The target is a glutaredoxin-related protein, a relative of the small enzymes that carry out thiol–disulfide exchange.

Target sequence: MYFTVFGKENCPYCVRAKELLQSKMAEFTYKDVLEDEVFFMQMNAWVKDATGRPASTVPQIFLDDRYIGGYTDLAAHFESEKEIVKPDDLDIGEL

The binder was a nanobody, which started from this sequence: QVQLVESGGGLVQPGRSLRLSCAASGYPGFALYMAWYRQAPGKQRELVASINGLGLTNYADSVKGRFTISRDNGKNTVYLQMNSLKPEDTAVYYCNVYDPDYWGQGTQVTVSS

Computed backbone of the complex, before any changes:
Amino acid sequence: MYFTVFGKENCPYCVRAKELLQSKMAEFTYKDVLEDEVFFMQMNAWVKDATGRPASTVPQIFLDDRYIGGYTDLAAHFESEKEIVKPDDLDIGEL
Amino acid sequence: QVQLVESGGGLVQPGRSLRLSCAASGYPGFALYMAWYRQAPGKQRELVASINGLGLTNYADSVKGRFTISRDNGKNTVYLQMNSLKPEDTAVYYCNVYDPDYWGQGTQVTVSS
């Protein structure tokens, strides 16, 4: 599993997305779309393929080739992964 | 929640200048596109100027050479410098973050003798 974060400098939600991924020990790459026009165009192509429209904001986050969305969607992604536990009815390790 | 707050409008004489400001707050991310629209009484809302995160601008023909759009890339804030104002520039001016579902109250610009 490998995340791709399209973002920029001086972007609080971009920083929060990186910090969240780091806190989960997730592997990711960060692509600054305002320092490299190729990344800006790549982000728009990927988001348009996933949603039918180009990106309107950063961050834009992918897990491998799956579109996650922005920071709030990334946070929700990790919350949904916490919900699946199959214990022997002693679910004390669920978060 | 997303809020768009326009300011800087007023009543001015033809040939004068105004500078409009707009801040978008509560938006979960950096807006890659910001724009100014205007709507005069009895007319449809029209695009005046747009700017993206790379600083690329676009202008309506009626304002080219007179109006300048700019933005603060450190926050979701956009400006419109309006020079050489004409009576036909009279309108309510709105900013937008390329999202047709979110409009502020706008700021009134009136150009008359």

The site on the target combines helical residues (Tyr13, Glu37, Phe40, Met43 and Thr72) with loop residues (Lys8, Asn10, Val33, Leu34 and the stretch from Ala55 to Pro59). Numbering runs sequentially along each chain and follows no antibody scheme. Every structure here, and every gain, loss or lack of change, was computed rather than measured.

Each design was made from the best one so far, called the parent sequence, and compared with it. The starting nanobody could not be placed on the target with confidence.

The first design combined Y27W and F30V in CDR1 with G53H in CDR2, and was predicted to be harmful. It enlarged one aromatic residue, removed another and gave a glycine a ring, but the nanobody still had no reliable position on the target.

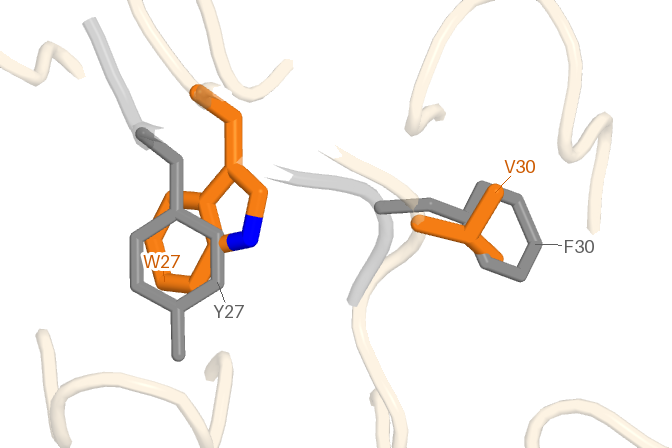
F30V and Y27W, with the old binder overlaid on the new pose and no target residue near enough to draw; close-ups show old side chains in gray, new ones in orange and target residues in blue. Dashes in these pictures mark polar contacts in a single prediction; some don't hold up in repeat predictions, and the text doesn't count them.

G29S and L32M in CDR1, together with L54S in CDR2, were predicted to be harmful. The two serines added polarity and the methionine added flexibility, yet no convincing complex emerged.

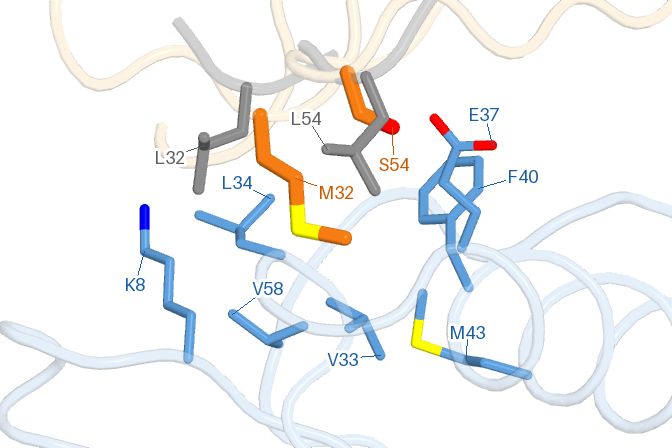
L32M and L54S near the target's Lys8, Leu34, Phe40 and Val58, with the old binder overlaid on the new pose.

For F30L, L32P and L54V, the prediction was harmful. All three kept a nonpolar character while changing shape, and proline also removed a backbone NH. With the pose still uncertain, no contact could account for the result.

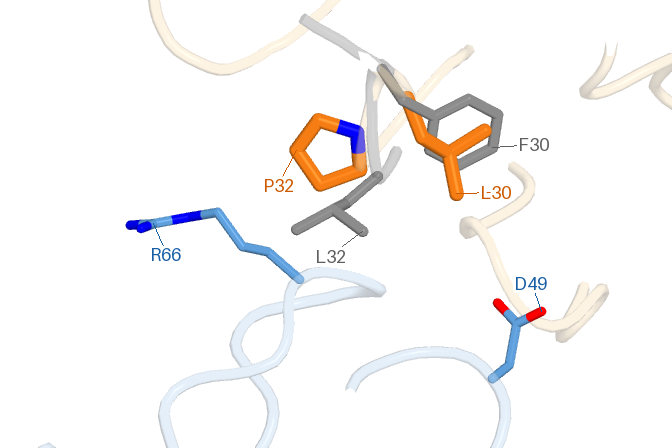
L32P and F30L with the target's Asp49 and Arg66, the old binder superposed on the new pose.

Y33L, alone in CDR1, was predicted to be harmful. Trading the aromatic ring and its hydroxyl for a branched hydrocarbon left the nanobody without a settled pose.

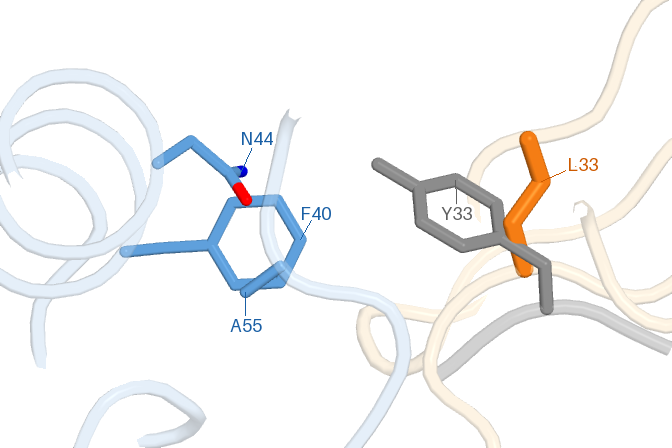
Y33L with the target's Phe40, Asn44 and Ala55.

Three CDR1 mutations, G29W, L32M and Y33V, were together predicted to be harmful. They added bulk early in the loop and removed some later on, without yielding an interface that could be trusted.

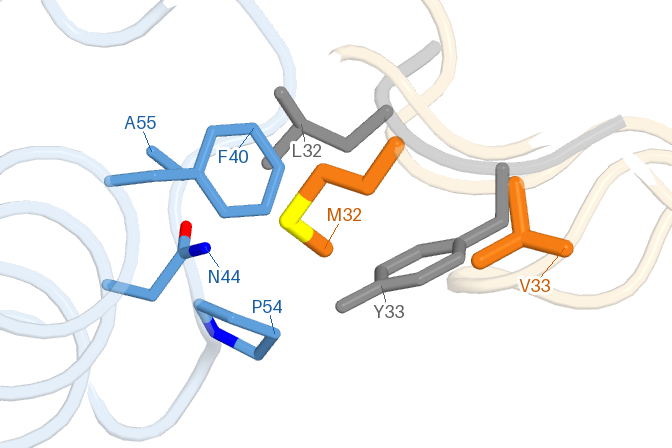
L32M and Y33V near the target's Phe40, Asn44, Pro54 and Ala55, with the old binder overlaid on the new pose.

L32G was predicted to be harmful. Glycine removes a hydrophobic side chain and loosens the backbone, but neither version docked convincingly, so the cause is unclear.

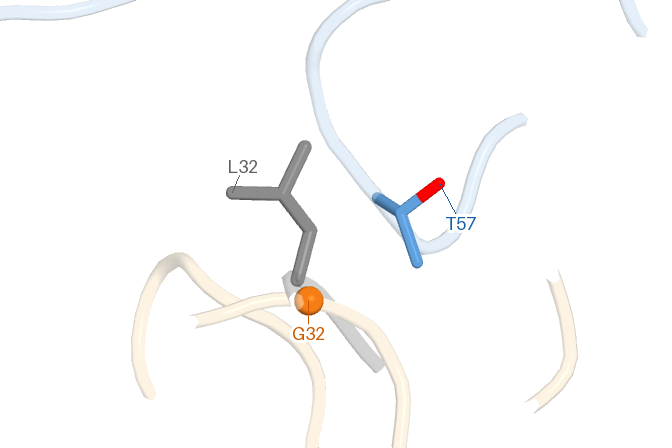
L32G and the target's Thr57, with the old binder superposed on the new pose.

The prediction for G29A was harmful. This mutation added only a methyl group to CDR1, and the placement remained too uncertain to interpret. The starting nanobody was still the parent sequence.

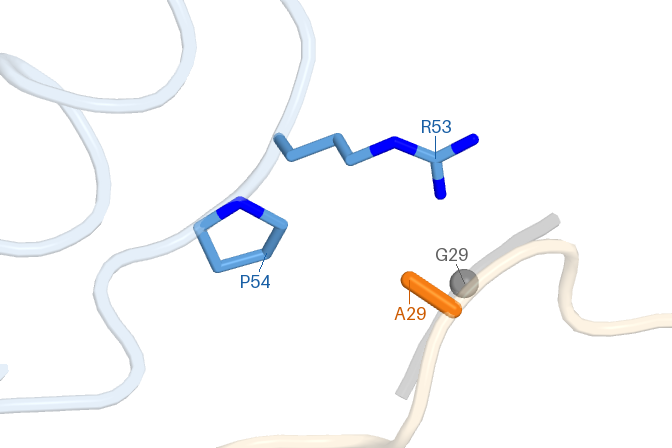
G29A with the target's Arg53 and Pro54, the old binder overlaid on the new pose.

P28E, in CDR1, was predicted to be very helpful. The nanobody now took up a defined pose, with Glu28 lying against the target's Tyr13 and hydrogen bonding to its Thr72. Glutamate suits such a spot because its methylene groups can rest on a ring while its carboxylate accepts a hydrogen bond. Removing the rigid proline may also have let the loop adjust. This design became the parent sequence.

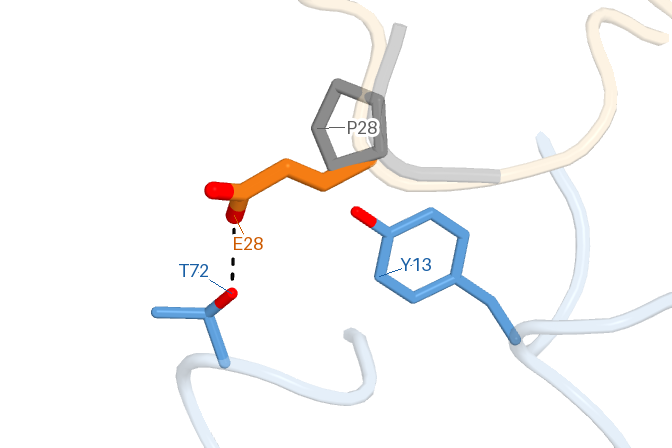
P28E with the target's Tyr13 and Thr72.

A31V, further along CDR1, was predicted to be helpful and was carried forward. Both alanine and valine only grazed the target's Ser56 and Thr57, and the binder's Tyr27 stopped packing against Thr57, so the contacts do not explain the gain. One possibility is that the branched valine steadied the loop.

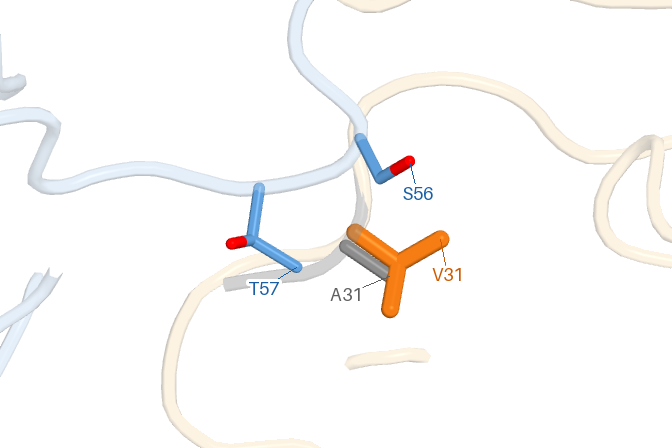
A31V with the target's Ser56 and Thr57.

G29W was predicted to be very harmful. The binder's Gly29 had sat lightly against the target's Tyr13, Thr57 and Val58, and with tryptophan there the defined pose disappeared. Those light contacts probably marked a tight gap with no room for an indole ring.

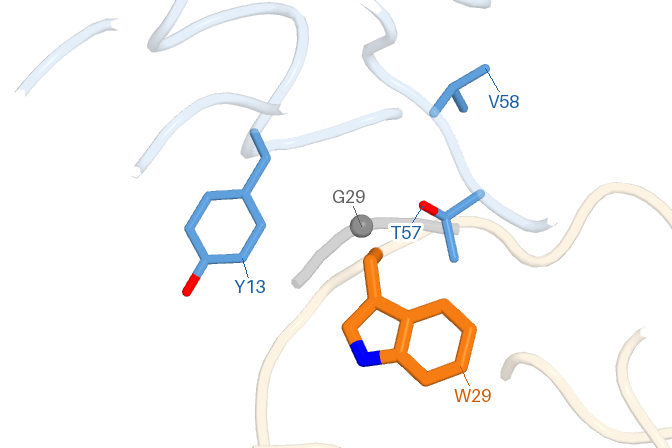
G29W with the target's Tyr13, Thr57 and Val58.

For G29Y, the predicted effect was very harmful. Glycine's slight contacts with the same three target residues gave way to an uncertain pose, even with a smaller ring than tryptophan's. The loop may need the close approach that glycine allows, or its unusual backbone freedom.

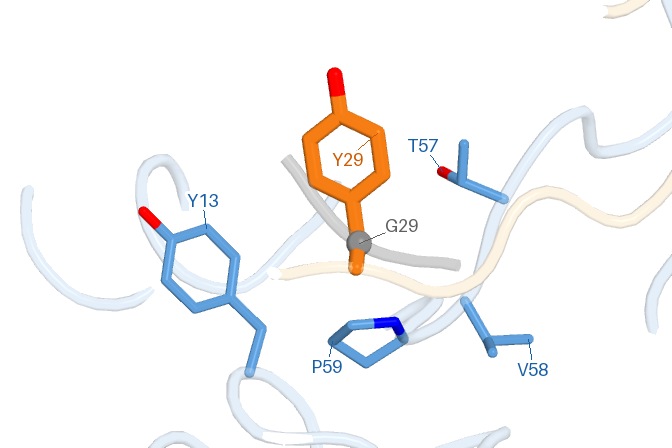
G29Y with the target's Tyr13, Thr57, Val58 and Pro59.

Y33N was predicted to be harmless, with no real gain either. Neither tyrosine nor asparagine at this CDR1 position kept up a contact with the target, which likely explains why the ring was dispensable in this pose. The parent sequence kept its tyrosine.

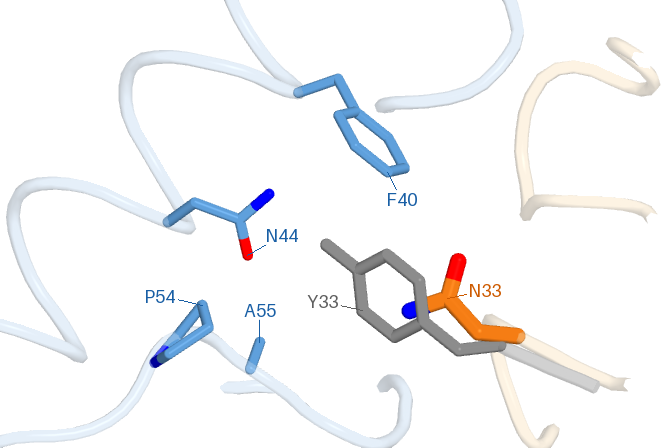
Y33N with the target's Phe40, Asn44, Pro54 and Ala55.

G53A and L56S in CDR2, combined with Y98G in CDR3, were predicted to be helpful. The binder's Ala53 brushed the target's Leu34 and Phe40, much as glycine had, while its positions 56 and 98 made no lasting contact before or after. Elsewhere, the binder's Phe30 stopped packing against the target's Val58. These contacts offer no clear reason for the gain, and no single mutation can be credited. All three entered the parent sequence.

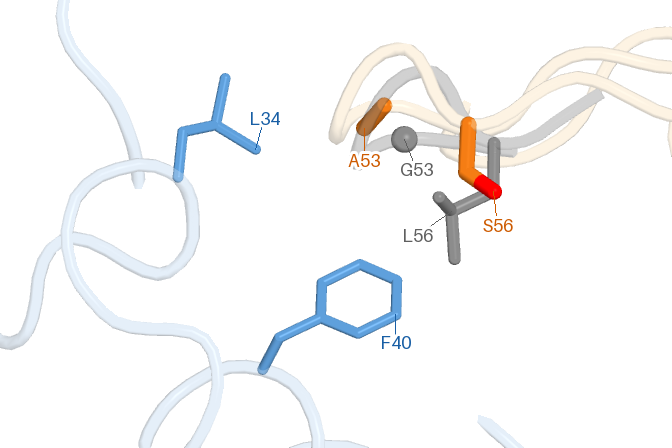
G53A and L56S with the target's Leu34 and Phe40.

E28M was predicted to be harmful. Methionine still lay against the target's Tyr13, added packing on Pro12 and formed a hydrogen bond between its own backbone and that of Tyr13. The binder's Phe30 also regained its packing on the target's Val58. The hydrogen bond to Thr72 was gone, however, which suggests that this polar link was worth more than the added contacts.

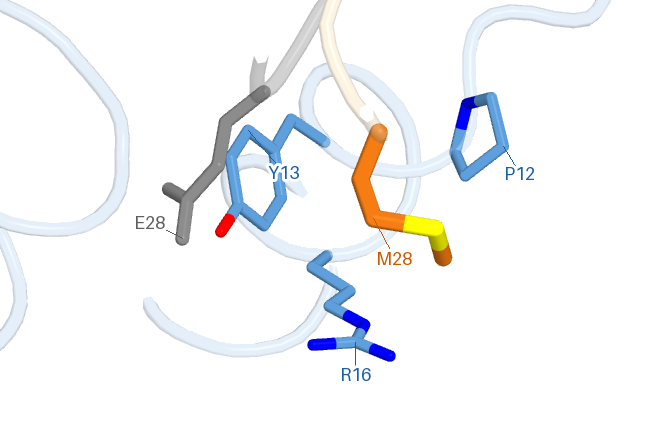
E28M with the target's Pro12, Tyr13 and Arg16, the old binder overlaid on the new pose.

The CDR1 mutation L32F was predicted to be very harmful. Leucine had nestled against the target's Ala55, Ser56, Thr57 and Val58, with a backbone-to-backbone hydrogen bond to Ser56. With phenylalanine, the nanobody could no longer be placed reliably. Both residues are hydrophobic, so the likely problem was shape, with a larger, rigid ring unable to fit where leucine had.

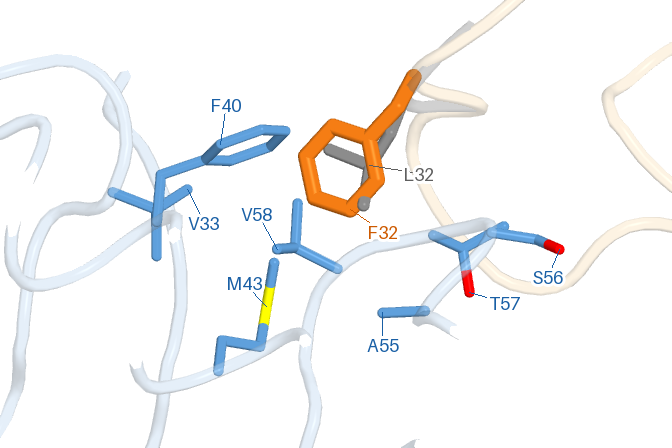
L32F with the target's Phe40, Met43 and Ala55 to Val58.

For E28W, the prediction was harmful. Tryptophan packed against both Tyr13 and Thr72 of the target, and the binder's Phe30 again met the target's Val58, but glutamate's hydrogen bond to Thr72 was lost. As with methionine, nonpolar contact seemed a poor substitute for it.

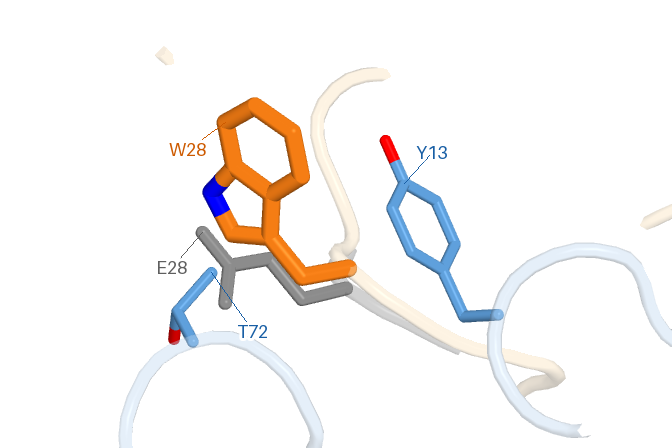
E28W with the target's Tyr13 and Thr72.

F30E, in CDR1, was predicted to be very harmful. Like phenylalanine, glutamate packed against the target's Lys8 and kept the backbone-to-backbone hydrogen bond with Val58, and it even added a salt bridge to Lys8. But the binder's Glu28 stopped packing on the target's Tyr13, and its Leu54 came away from the target's Glu37 and Phe40. The ring may have helped seat both CDR1 and CDR2, and a charge pair, which must pay the cost of shedding water, apparently could not replace it.

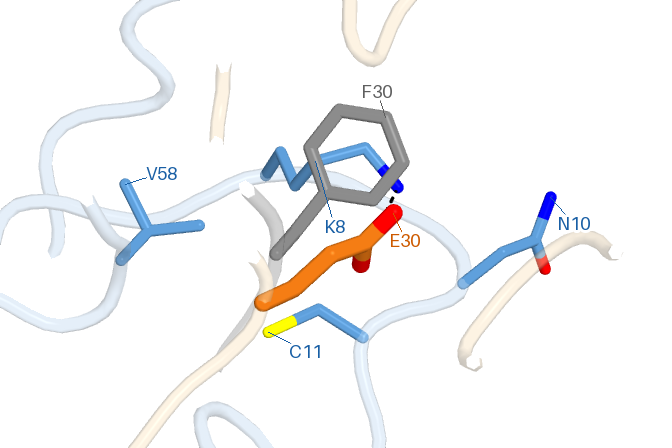
F30E with the target's Lys8, Asn10, Cys11 and Val58.

E28G, V31S and L32V, all in CDR1, were together predicted to be very harmful. Gly28 traded glutamate's packing on the target's Tyr13 and hydrogen bond to Thr72 for a backbone-to-backbone bond with Tyr13. Ser31 grazed the target's Ser56 and Thr57 as valine had, while Val32 kept leucine's contacts and also reached the target's Phe40.

Elsewhere, the binder's Tyr27, Phe30 and Asn52 gained packing on the target's Thr57, Val58 and Phe40, respectively, while its framework residue Asn73 lost a backbone hydrogen bond to the target's Lys8. Losing Glu28 is a plausible contributor, given the other replacements tried there, but the three effects cannot be separated.

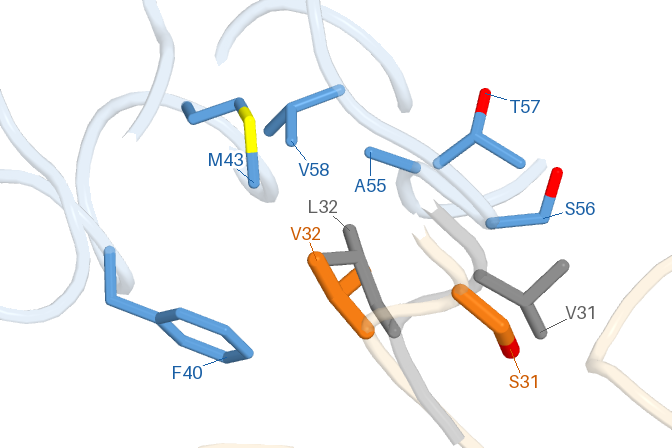
L32V and V31S with the target's Phe40, Met43 and Ala55 to Val58.

The best design overall carried P28E, A31V, G53A, L56S and Y98G. It was predicted to be far better than the starting nanobody, although its modelled interface was only moderately certain.

Final sequence: QVQLVESGGGLVQPGRSLRLSCAASGYEGFVLYMAWYRQAPGKQRELVASINALGSTNYADSVKGRFTISRDNGKNTVYLQMNSLKPEDTAVYYCNVGDPDYWGQGTQVTVSS

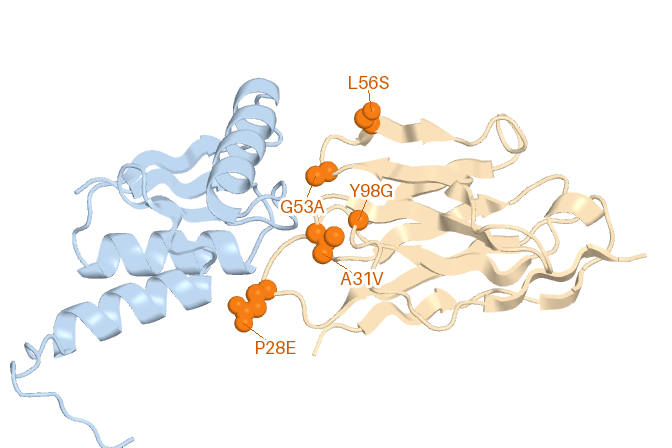
The final complex, with the target in pale blue, the binder in pale orange and side chains that differ from the start as orange spheres.

For this target, the predictions favor an interface led by CDR1. Binder position 28 did best with glutamate, which can both rest on the target's Tyr13 and hydrogen bond to Thr72. Position 30 favored phenylalanine against the target's Lys8, with its backbone bonded to Val58. Position 32 favored leucine, fitted against the target's Ala55 to Val58 and bonded through its backbone to Ser56. Between them, the predictions favor glycine at 29 and valine over alanine at 31.

Beyond CDR1, the binder's Leu54 offered a hydrophobic side chain to the target's Leu34, Glu37 and Phe40, and its Asn73 made a backbone hydrogen bond to Lys8, though neither position was tested alone. The binder's Ala53, Ser56 and Gly98 were favored only as a group.

The predictions argue against large rings at binder positions 29 and 32, a negative charge in place of the ring at 30, and giving up the polar link at 28 for more packing. Extra contacts were a poor guide here, since several designs gained them and still fared worse.